Student: The target is the DUF4158 domain-containing protein from Streptomyces, with this sequence: MARTPLDLDELVEHWTLLKDEQALVSGKRGATRLGLAVLLKFYTQYGRFPRNRAELPGEAVEFVARSVQVPASELWVRWSAGRRRCTGRGR

The starting nanobody, numbered sequentially along its chain, is: EVQLQASGGGLVQAGGSLRLSCAASGRTDSIFLVAWFRQAPGKEREFVTAIDWFLGKTSYTDSVKGRFTISRDNAKNTVYLEMNSLKPEDTAVYYCATSLEVGAIGRRFKPSNTYWGQGTQVTVSS

Predicted starting complex, target first:
Amino acid sequence: MARTPLDLDELVEHWTLLKDEQALVSGKRGATRLGLAVLLKFYTQYGRFPRNRAELPGEAVEFVARSVQVPASELWVRWSAGRRRCTGRGR
Amino acid sequence: EVQLQASGGGLVQAGGSLRLSCAASGRTDSIFLVAWFRQAPGKEREFVTAIDWFLGKTSYTDSVKGRFTISRDNAKNTVYLEMNSLKPEDTAVYYCATSLEVGAIGRRFKPSNTYWGQGTQVTVSS
């Protein structure tokens, strides 16, 4: 888990979807939309995808979750099932 | 759409205090960030402070740090700006704004596609 809290300046600068980024995620729903948004913002900062859940700051995930109106808990369920599609929700 | 109304301005002496309110109405379920901006005579509108509606994280421009405090009351859909140790250079029309699109361009805290209500005048006499 992250040891350093993010301030609002960092959240706004690095974890806010731009108009073209919003367009990229707009065709997705639920956990897929949130997951795409989080991975997109991580990639724009670090030039790679996160290796594990610990690299995703919880406050950043909550911030992005609010902006796409998907509960952050849905990302963690999806991440836990990462090598497979989301179990039990199949449709 | 969201409608924002800033209020609480007035005339105060330097060193004084004032509290501004920003009341939100309409589609308040879309409130993400609320920011205060100000525009002094002959100057461009500038960012003052912002608060994240969900996490409560705040940001302040350097010139107001330690003197101004932003807070929120989600039950009333209202954001407050408590201004202390006021200086004549704080004289301006104060605006509140909200936007869902605060990206890299919004690093200067000038949200695009936001609704700007009428401002409230703050005048600080020396």

Tutor: Every structure and outcome here is a prediction, and none rests on a binding measurement.

Student: What does Phe54→Trp/Lys57→Glu/Val102→Asn do to the nanobody?

Tutor: The modelled interaction gets weaker. Positions 54 and 57 are in CDR2 and 102 is in CDR3, but neither this design nor the start docks convincingly, so contacts cannot explain the drop. The start remains the current lead.

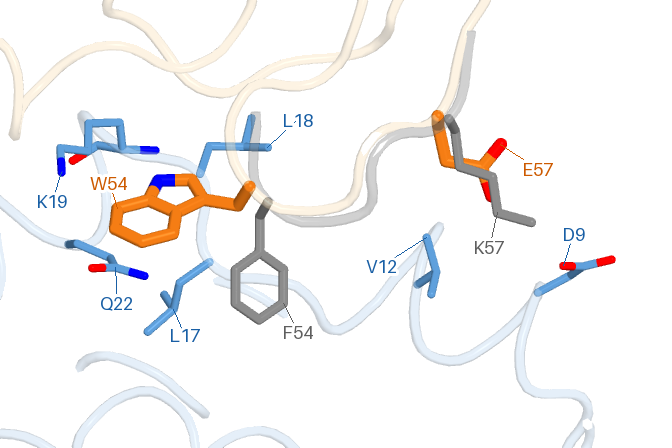
Lys57→Glu and Phe54→Trp near target Asp9, Val12, Leu18 and Lys19, with the old binder overlaid on the new pose, old side chains gray, new ones orange and target residues blue. In every panel, a dashed line is a polar contact in that particular model; some don't hold up in repeat predictions, and the text doesn't count them.

Student: And Ser59→Thr, in CDR2?

Tutor: Predicted binding is essentially unchanged. Threonine keeps the hydroxyl and adds a methyl group, but the placement on the target is still uncertain. Serine stays.

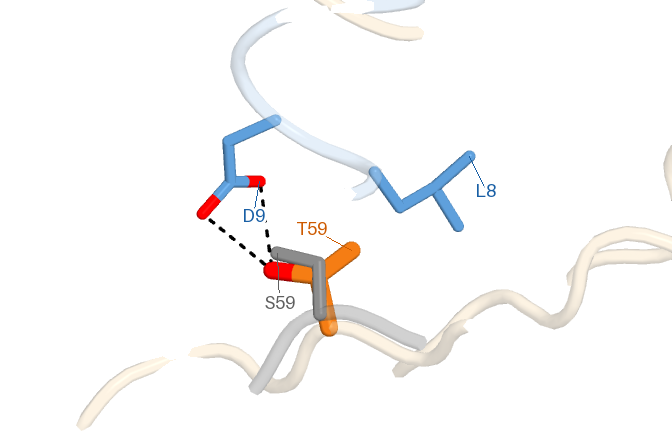
Ser59→Thr with target Leu8 and Asp9.

Student: What about Lys57→Phe/Arg107→Val/Asn113→Tyr?

Tutor: This is expected to be a stronger binder, and it becomes the current lead. A credible pose appears, with Phe57 against the target's Leu8, Leu11, Glu59 and Phe63, and Val107 of CDR3 against its Leu8 and Val12. Tyr113, also in CDR3, makes no lasting contact. Replacing two positive charges with nonpolar groups plausibly suits this largely hydrophobic helical surface, though no single mutation can be credited.

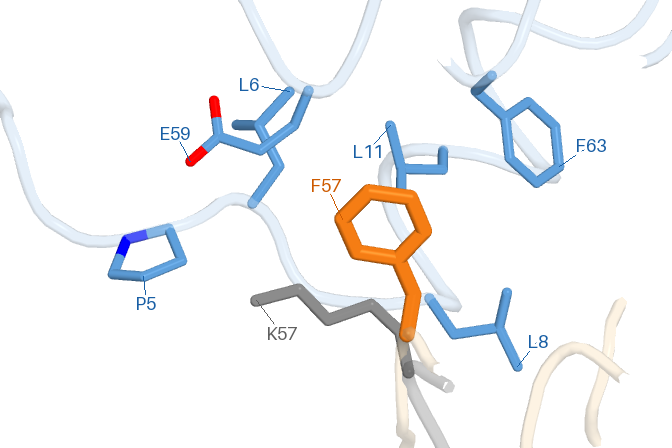
Lys57→Phe with target Leu8, Leu11, Glu59 and Phe63.

Student: How does Ser59→Trp fare?

Tutor: The modelled interaction gets much weaker. In the current lead, Ser59 hydrogen-bonds to the target's Asp9, whereas with tryptophan there is no reliable pose at all. The bulky indole may be unable to replace that small polar contact.

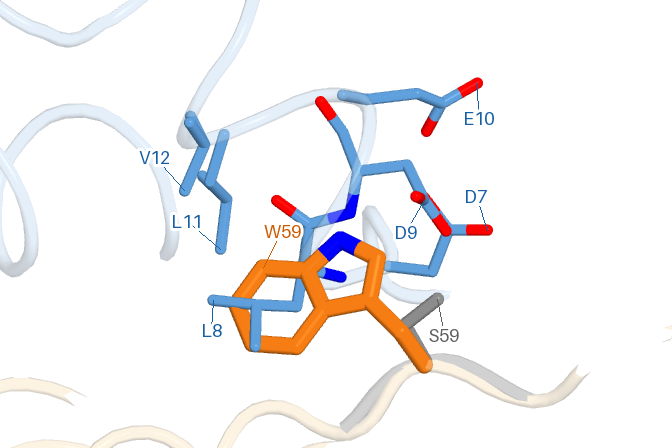
Ser59→Trp overlaid on the earlier pose, near target Asp7, Leu8 and Asp9.

Student: What happens with Leu33→Ile, in CDR1?

Tutor: The prediction hardly moves. Both isomers rest against the target's Leu8, so the different branching seems tolerated. The current lead keeps leucine.

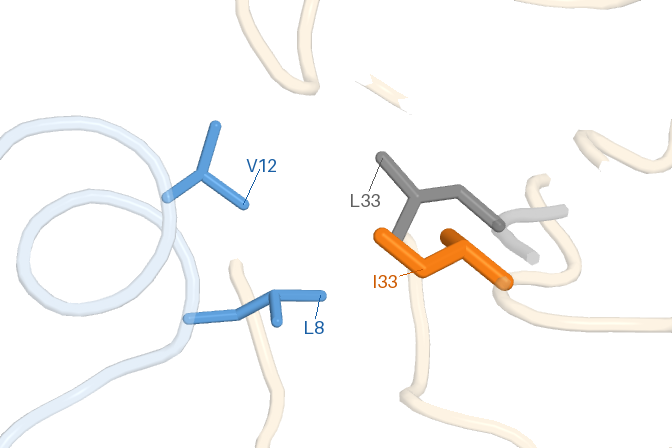
Leu33→Ile with target Leu8 and Val12.

Student: And Phe57→Tyr/Ser59→Tyr/Val107→Ile?

Tutor: Expected binding stays about level, and the mutations are not kept. Tyr57 gives up the target's Phe63 but hydrogen-bonds to its Glu62. Tyr59 trades the hydrogen bond for packing on target Asp7 and Asp9, while Ile107 adds Asp9 to its neighbours. The binder's Asp52 also pairs with target Arg66. Gains and losses may cancel, and evidently position 59 can hold a ring in this combination.

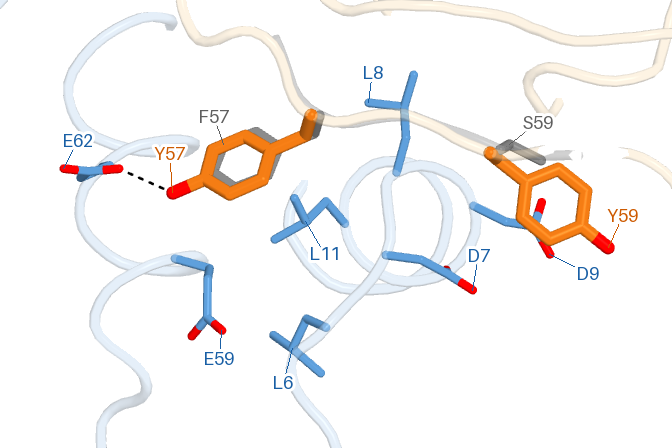
Phe57→Tyr and Ser59→Tyr with target Asp7, Leu8, Asp9, Leu11, Glu59 and Glu62.

Student: What does Val102→Glu do?

Tutor: The modelled interaction gets stronger, making this the current lead. Valine only grazes the target's Thr16, and glutamate only grazes its Lys19, so direct contact explains little. Elsewhere, the binder's Phe32 gains packing on target Val12, Asp52 on Leu8, and Glu101 a hydrogen bond to Ser67. The gain may come from the loops settling differently.

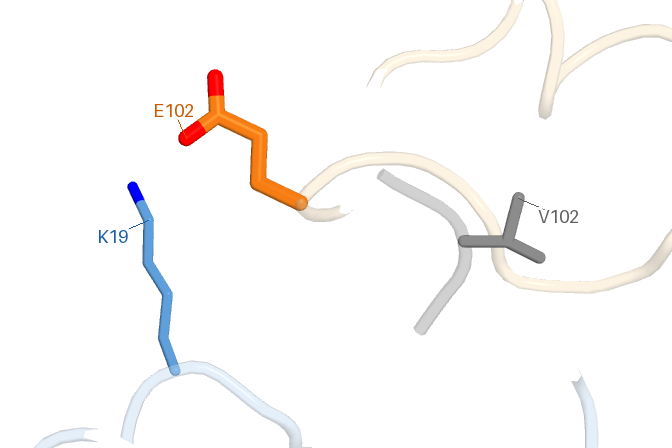
Val102→Glu near target Lys19, with the old binder overlaid on the new pose.

Student: What about Leu33→Val?

Tutor: That is expected to be a weaker binder. Leu33 now lies against the target's Leu8 and Val12, while valine scarcely reaches Leu8. The new contacts of the binder's Phe32 with Val12 and Glu101 with Ser67 also go. Since isoleucine is tolerated, the missing carbon probably matters more than the branching.

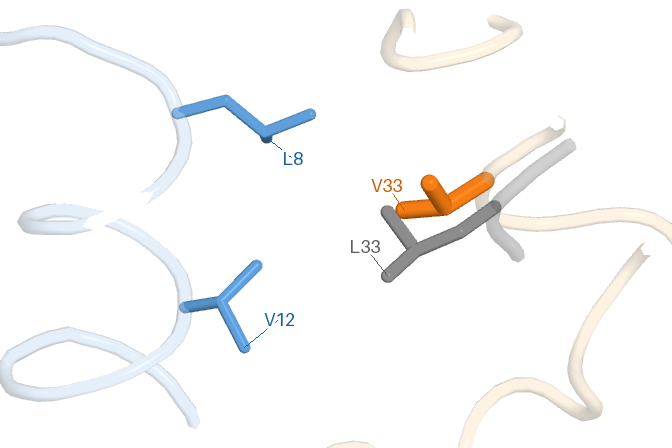
Leu33→Val with target Leu8 and Val12.

Student: How about Ile51→Thr/Phe54→Tyr/Leu55→Trp, all in CDR2?

Tutor: Predicted binding falls sharply, although the contacts change little. Position 51 still just brushes the target's Leu8, and 54 still lies on its Arg66. Trp55 adds Arg66 to leucine's contacts with target Glu62 and Phe63. The binder's Glu101 loses its bond to Ser67, but that hardly explains so large a drop, and the three mutations cannot be separated.

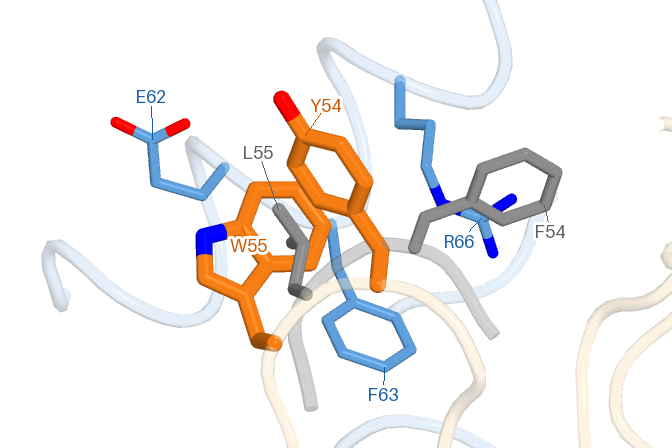
Leu55→Trp and Phe54→Tyr with target Glu62, Phe63 and Arg66.

Student: And Phe32→Leu/Phe54→Thr/Arg108→Tyr?

Tutor: The modelled interaction becomes far weaker, with no dependable pose. In the current lead, Phe32 of CDR1 touches the target's Val12, Phe63 and Arg66, Phe54 lies on Arg66, and Arg108 of CDR3 forms a salt bridge with Asp9. Tyrosine cannot supply that charge, which is one possible cause among three simultaneous changes.

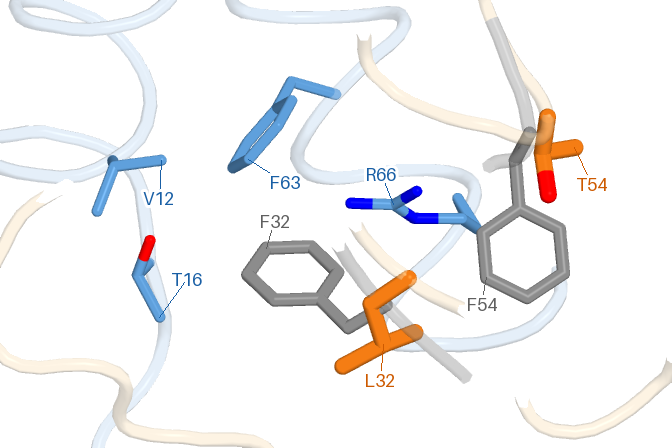
Phe32→Leu and Phe54→Thr with target Val12, Thr16, Phe63 and Arg66.

Student: What does Phe54→Thr do alone?

Tutor: It gives what is expected to be a stronger binder, our new current lead. Threonine hydrogen-bonds to the target's Arg66, where phenylalanine only packed. The binder's Asp52 and Glu102 both gain salt bridges to that arginine, and Leu55 packs against it. Some packing is lost, by Leu33 on target Val12, Asp52 on Leu8 and Leu55 on Glu62. A small polar residue seems to let charged partners gather around Arg66. A helpful mutation can thus hide in an unfavorable combination.

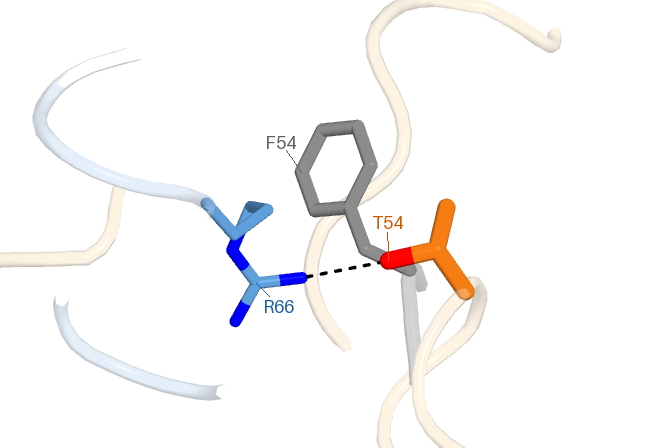
Phe54→Thr with target Arg66.

Student: What about Phe32→Tyr/Thr58→Ala/Glu102→Asp?

Tutor: Expect a much weaker binder. Glu102 pairs with the target's Arg66 and hydrogen-bonds to its Ser67, but the shorter aspartate holds neither. Tyr32 exchanges packing on target Val12 for a hydrogen bond to Thr16, and Ala58 in CDR2 retains the backbone hydrogen bond to Leu8. A few packing gains elsewhere do not compensate. Lost reach at 102 is a plausible cause, though it is not isolated.

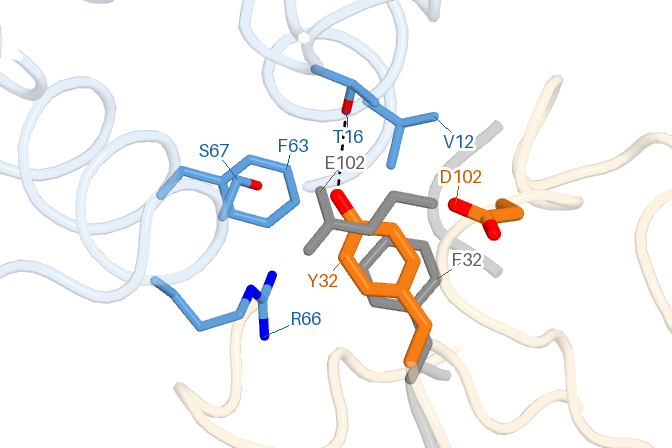
Phe32→Tyr and Glu102→Asp with target Val12, Thr16, Phe63, Arg66 and Ser67.

Student: How does Asp52→Leu, in CDR2, turn out?

Tutor: The modelled interaction weakens greatly. Leucine packs on the target's Leu8 and Phe63, and the binder's Val107 gains contact with Asp9, but the salt bridge from position 52 to Arg66 is gone. Charge pairing appears to be worth more here than extra hydrophobic contact.

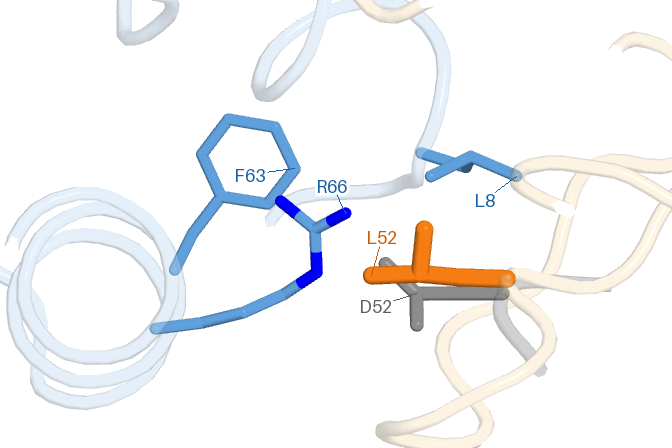
Asp52→Leu with target Leu8, Phe63 and Arg66.

Student: And Ser59→Gly?

Tutor: This is predicted to bind far more weakly. Glycine loses the hydrogen bond to the target's Asp9 and merely skims Leu8, while the binder's Phe57 loses its packing on Leu8. Removing the side chain may also make this stretch of backbone more flexible.

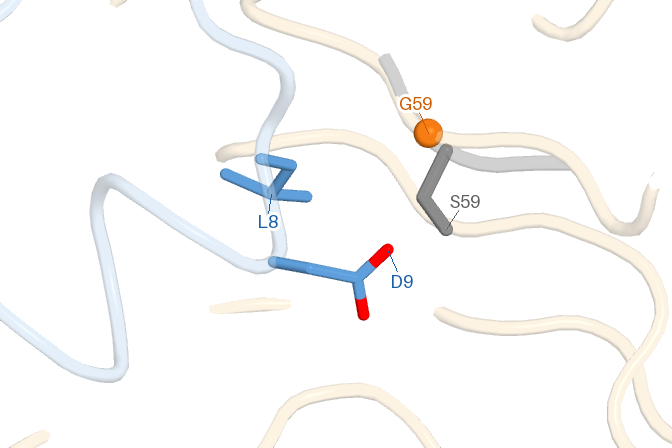
Ser59→Gly with target Leu8 and Asp9.

Student: What does Ser99→Arg do, at the base of CDR3?

Tutor: The modelled interaction strengthens, and this becomes the current lead. Neither residue touches the target consistently, but the binder's Ala104 now packs on target Thr16, and Val107 on Asp9. The effect is presumably indirect, perhaps through the shape of CDR3.

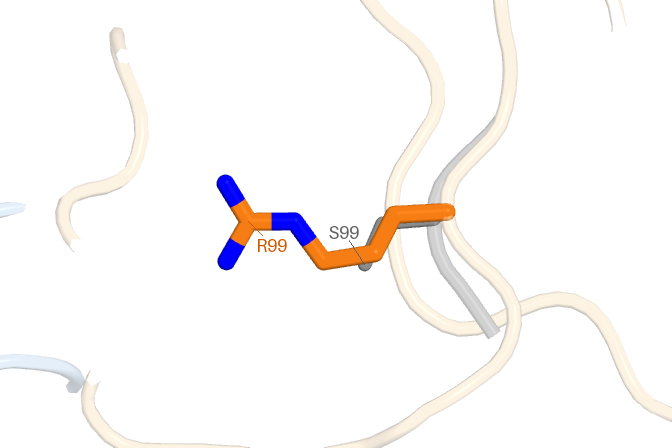
Ser99→Arg, with no target residue close enough to be drawn.

Student: What about Ser59→Glu?

Tutor: It is expected to be a weaker binder. Glutamate hydrogen-bonds to the backbone of the target's Asp9, as serine bonded to that residue, but it brings a negative charge close to target Asp7. The binder's Val107 gains a backbone hydrogen bond to Asp9, while Arg108 loses its salt bridge there. Repulsion from this acidic patch is a likely cost.

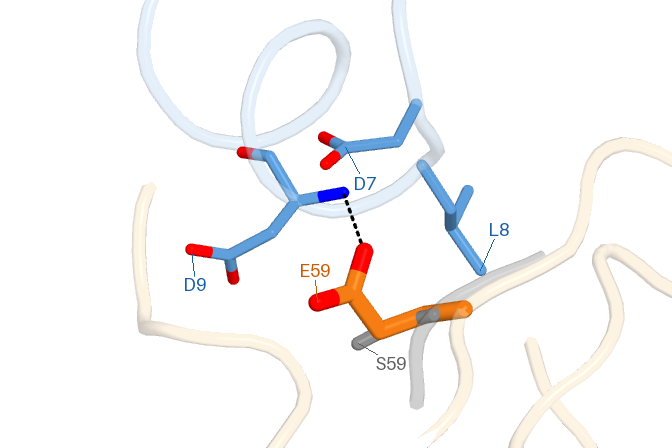
Ser59→Glu with target Asp7, Leu8 and Asp9.

Student: And Phe32→Asn?

Tutor: Predicted binding is much the same, so phenylalanine stays. Its ring rests on the target's Phe63 and Arg66, whereas asparagine makes only glancing contact with Arg66. That packing apparently contributes little in the current lead.

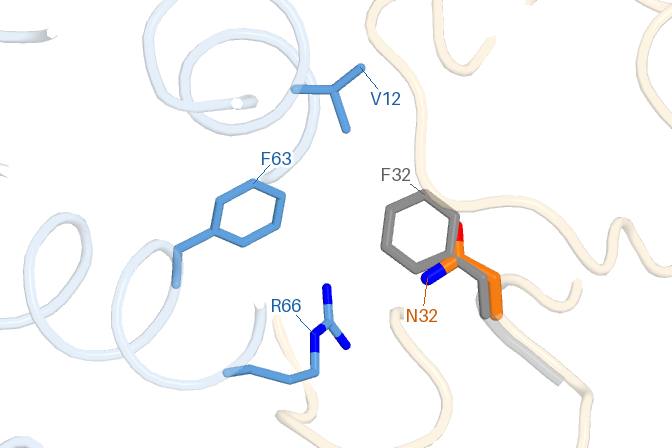
Phe32→Asn with target Val12, Phe63 and Arg66.

Student: How about Ile51→Pro/Thr54→Tyr/Val107→Tyr?

Tutor: The modelled interaction gets much weaker, and the pose becomes uncertain. Ile51 has little contact to lose, but proline could distort its strand. Tyrosines replace both Thr54, which bonds to the target's Arg66, and Val107, which fits against its Leu8, Asp9 and Val12. Any of these could be responsible.

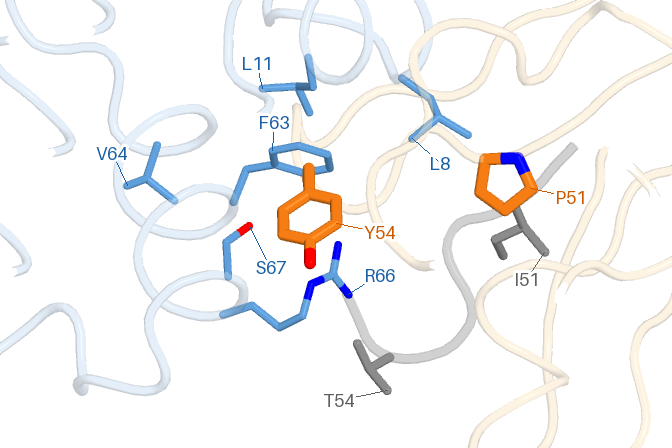
Thr54→Tyr and Ile51→Pro overlaid on the earlier pose, near target Leu8, Phe63 and Arg66.

Student: What happens with Phe57→Ile?

Tutor: Expected binding gets weaker. Isoleucine keeps the target's Leu8, Leu11 and Glu59 and adds Asp7, and the binder's Leu55 regains target Glu62. However, position 57 no longer reaches target Phe63. A broad aromatic ring probably fits this patch better than a branched chain.

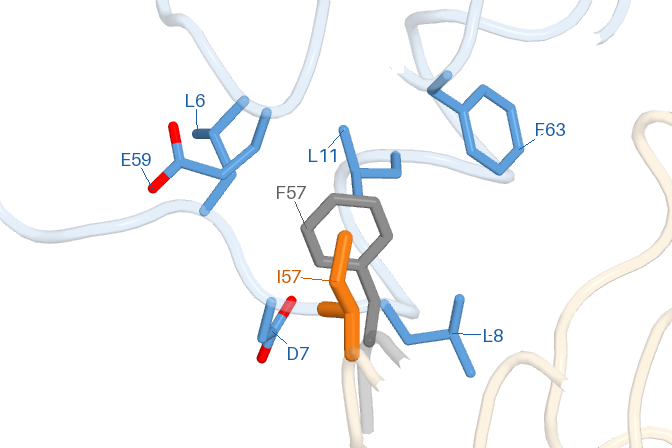
Phe57→Ile with target Asp7, Leu8, Leu11, Glu59 and Phe63.

Student: Which design is best overall?

Tutor: The one carrying Phe54→Thr/Lys57→Phe/Ser99→Arg/Val102→Glu/Arg107→Val/Asn113→Tyr. It has a confidently modelled interface and is expected to be a far stronger binder than the start.

Its sequence is: EVQLQASGGGLVQAGGSLRLSCAASGRTDSIFLVAWFRQAPGKEREFVTAIDWTLGFTSYTDSVKGRFTISRDNAKNTVYLEMNSLKPEDTAVYYCATRLEEGAIGVRFKPSYTYWGQGTQVTVSS

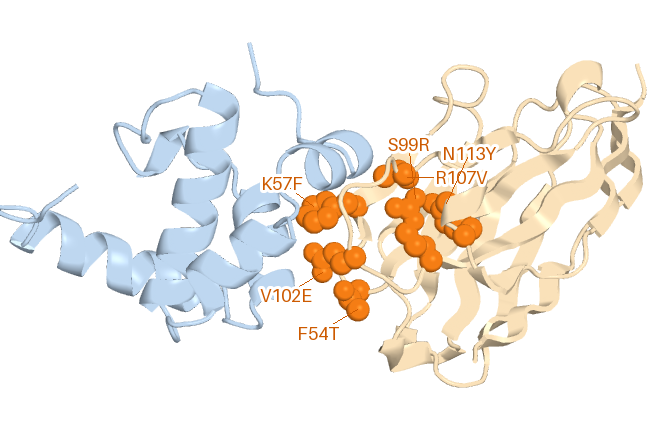
The final complex, with the target pale blue, the binder pale orange and side chains that differ from the start as orange spheres.

Student: So what does this target want from a binder?

Tutor: The predictions favor hydrophobic cover for the target's Leu8, Leu11, Val12 and Phe63, supplied by an aromatic ring at binder position 57, leucine or isoleucine at 33, valine at 107 and leucine at 55. The backbone of binder residue 58 also hydrogen-bonds to Leu8.

They favor polar partners on either side. The target's Arg66 takes the binder's Asp52, the small hydroxyl-bearing Thr54 and Glu102, which also reaches Ser67. The target's Asp9 takes Ser59 and Arg108. Arginine at 99 seems to help indirectly, while the ring at 32 appears dispensable.

They disfavor swapping the charge at binder position 52 for hydrophobic packing, shortening 33, replacing the ring at 57 with isoleucine, and placing glycine, tryptophan or glutamate at 59. Shortening 102 and removing the charge at 108 also look risky, though each appears only alongside other mutations.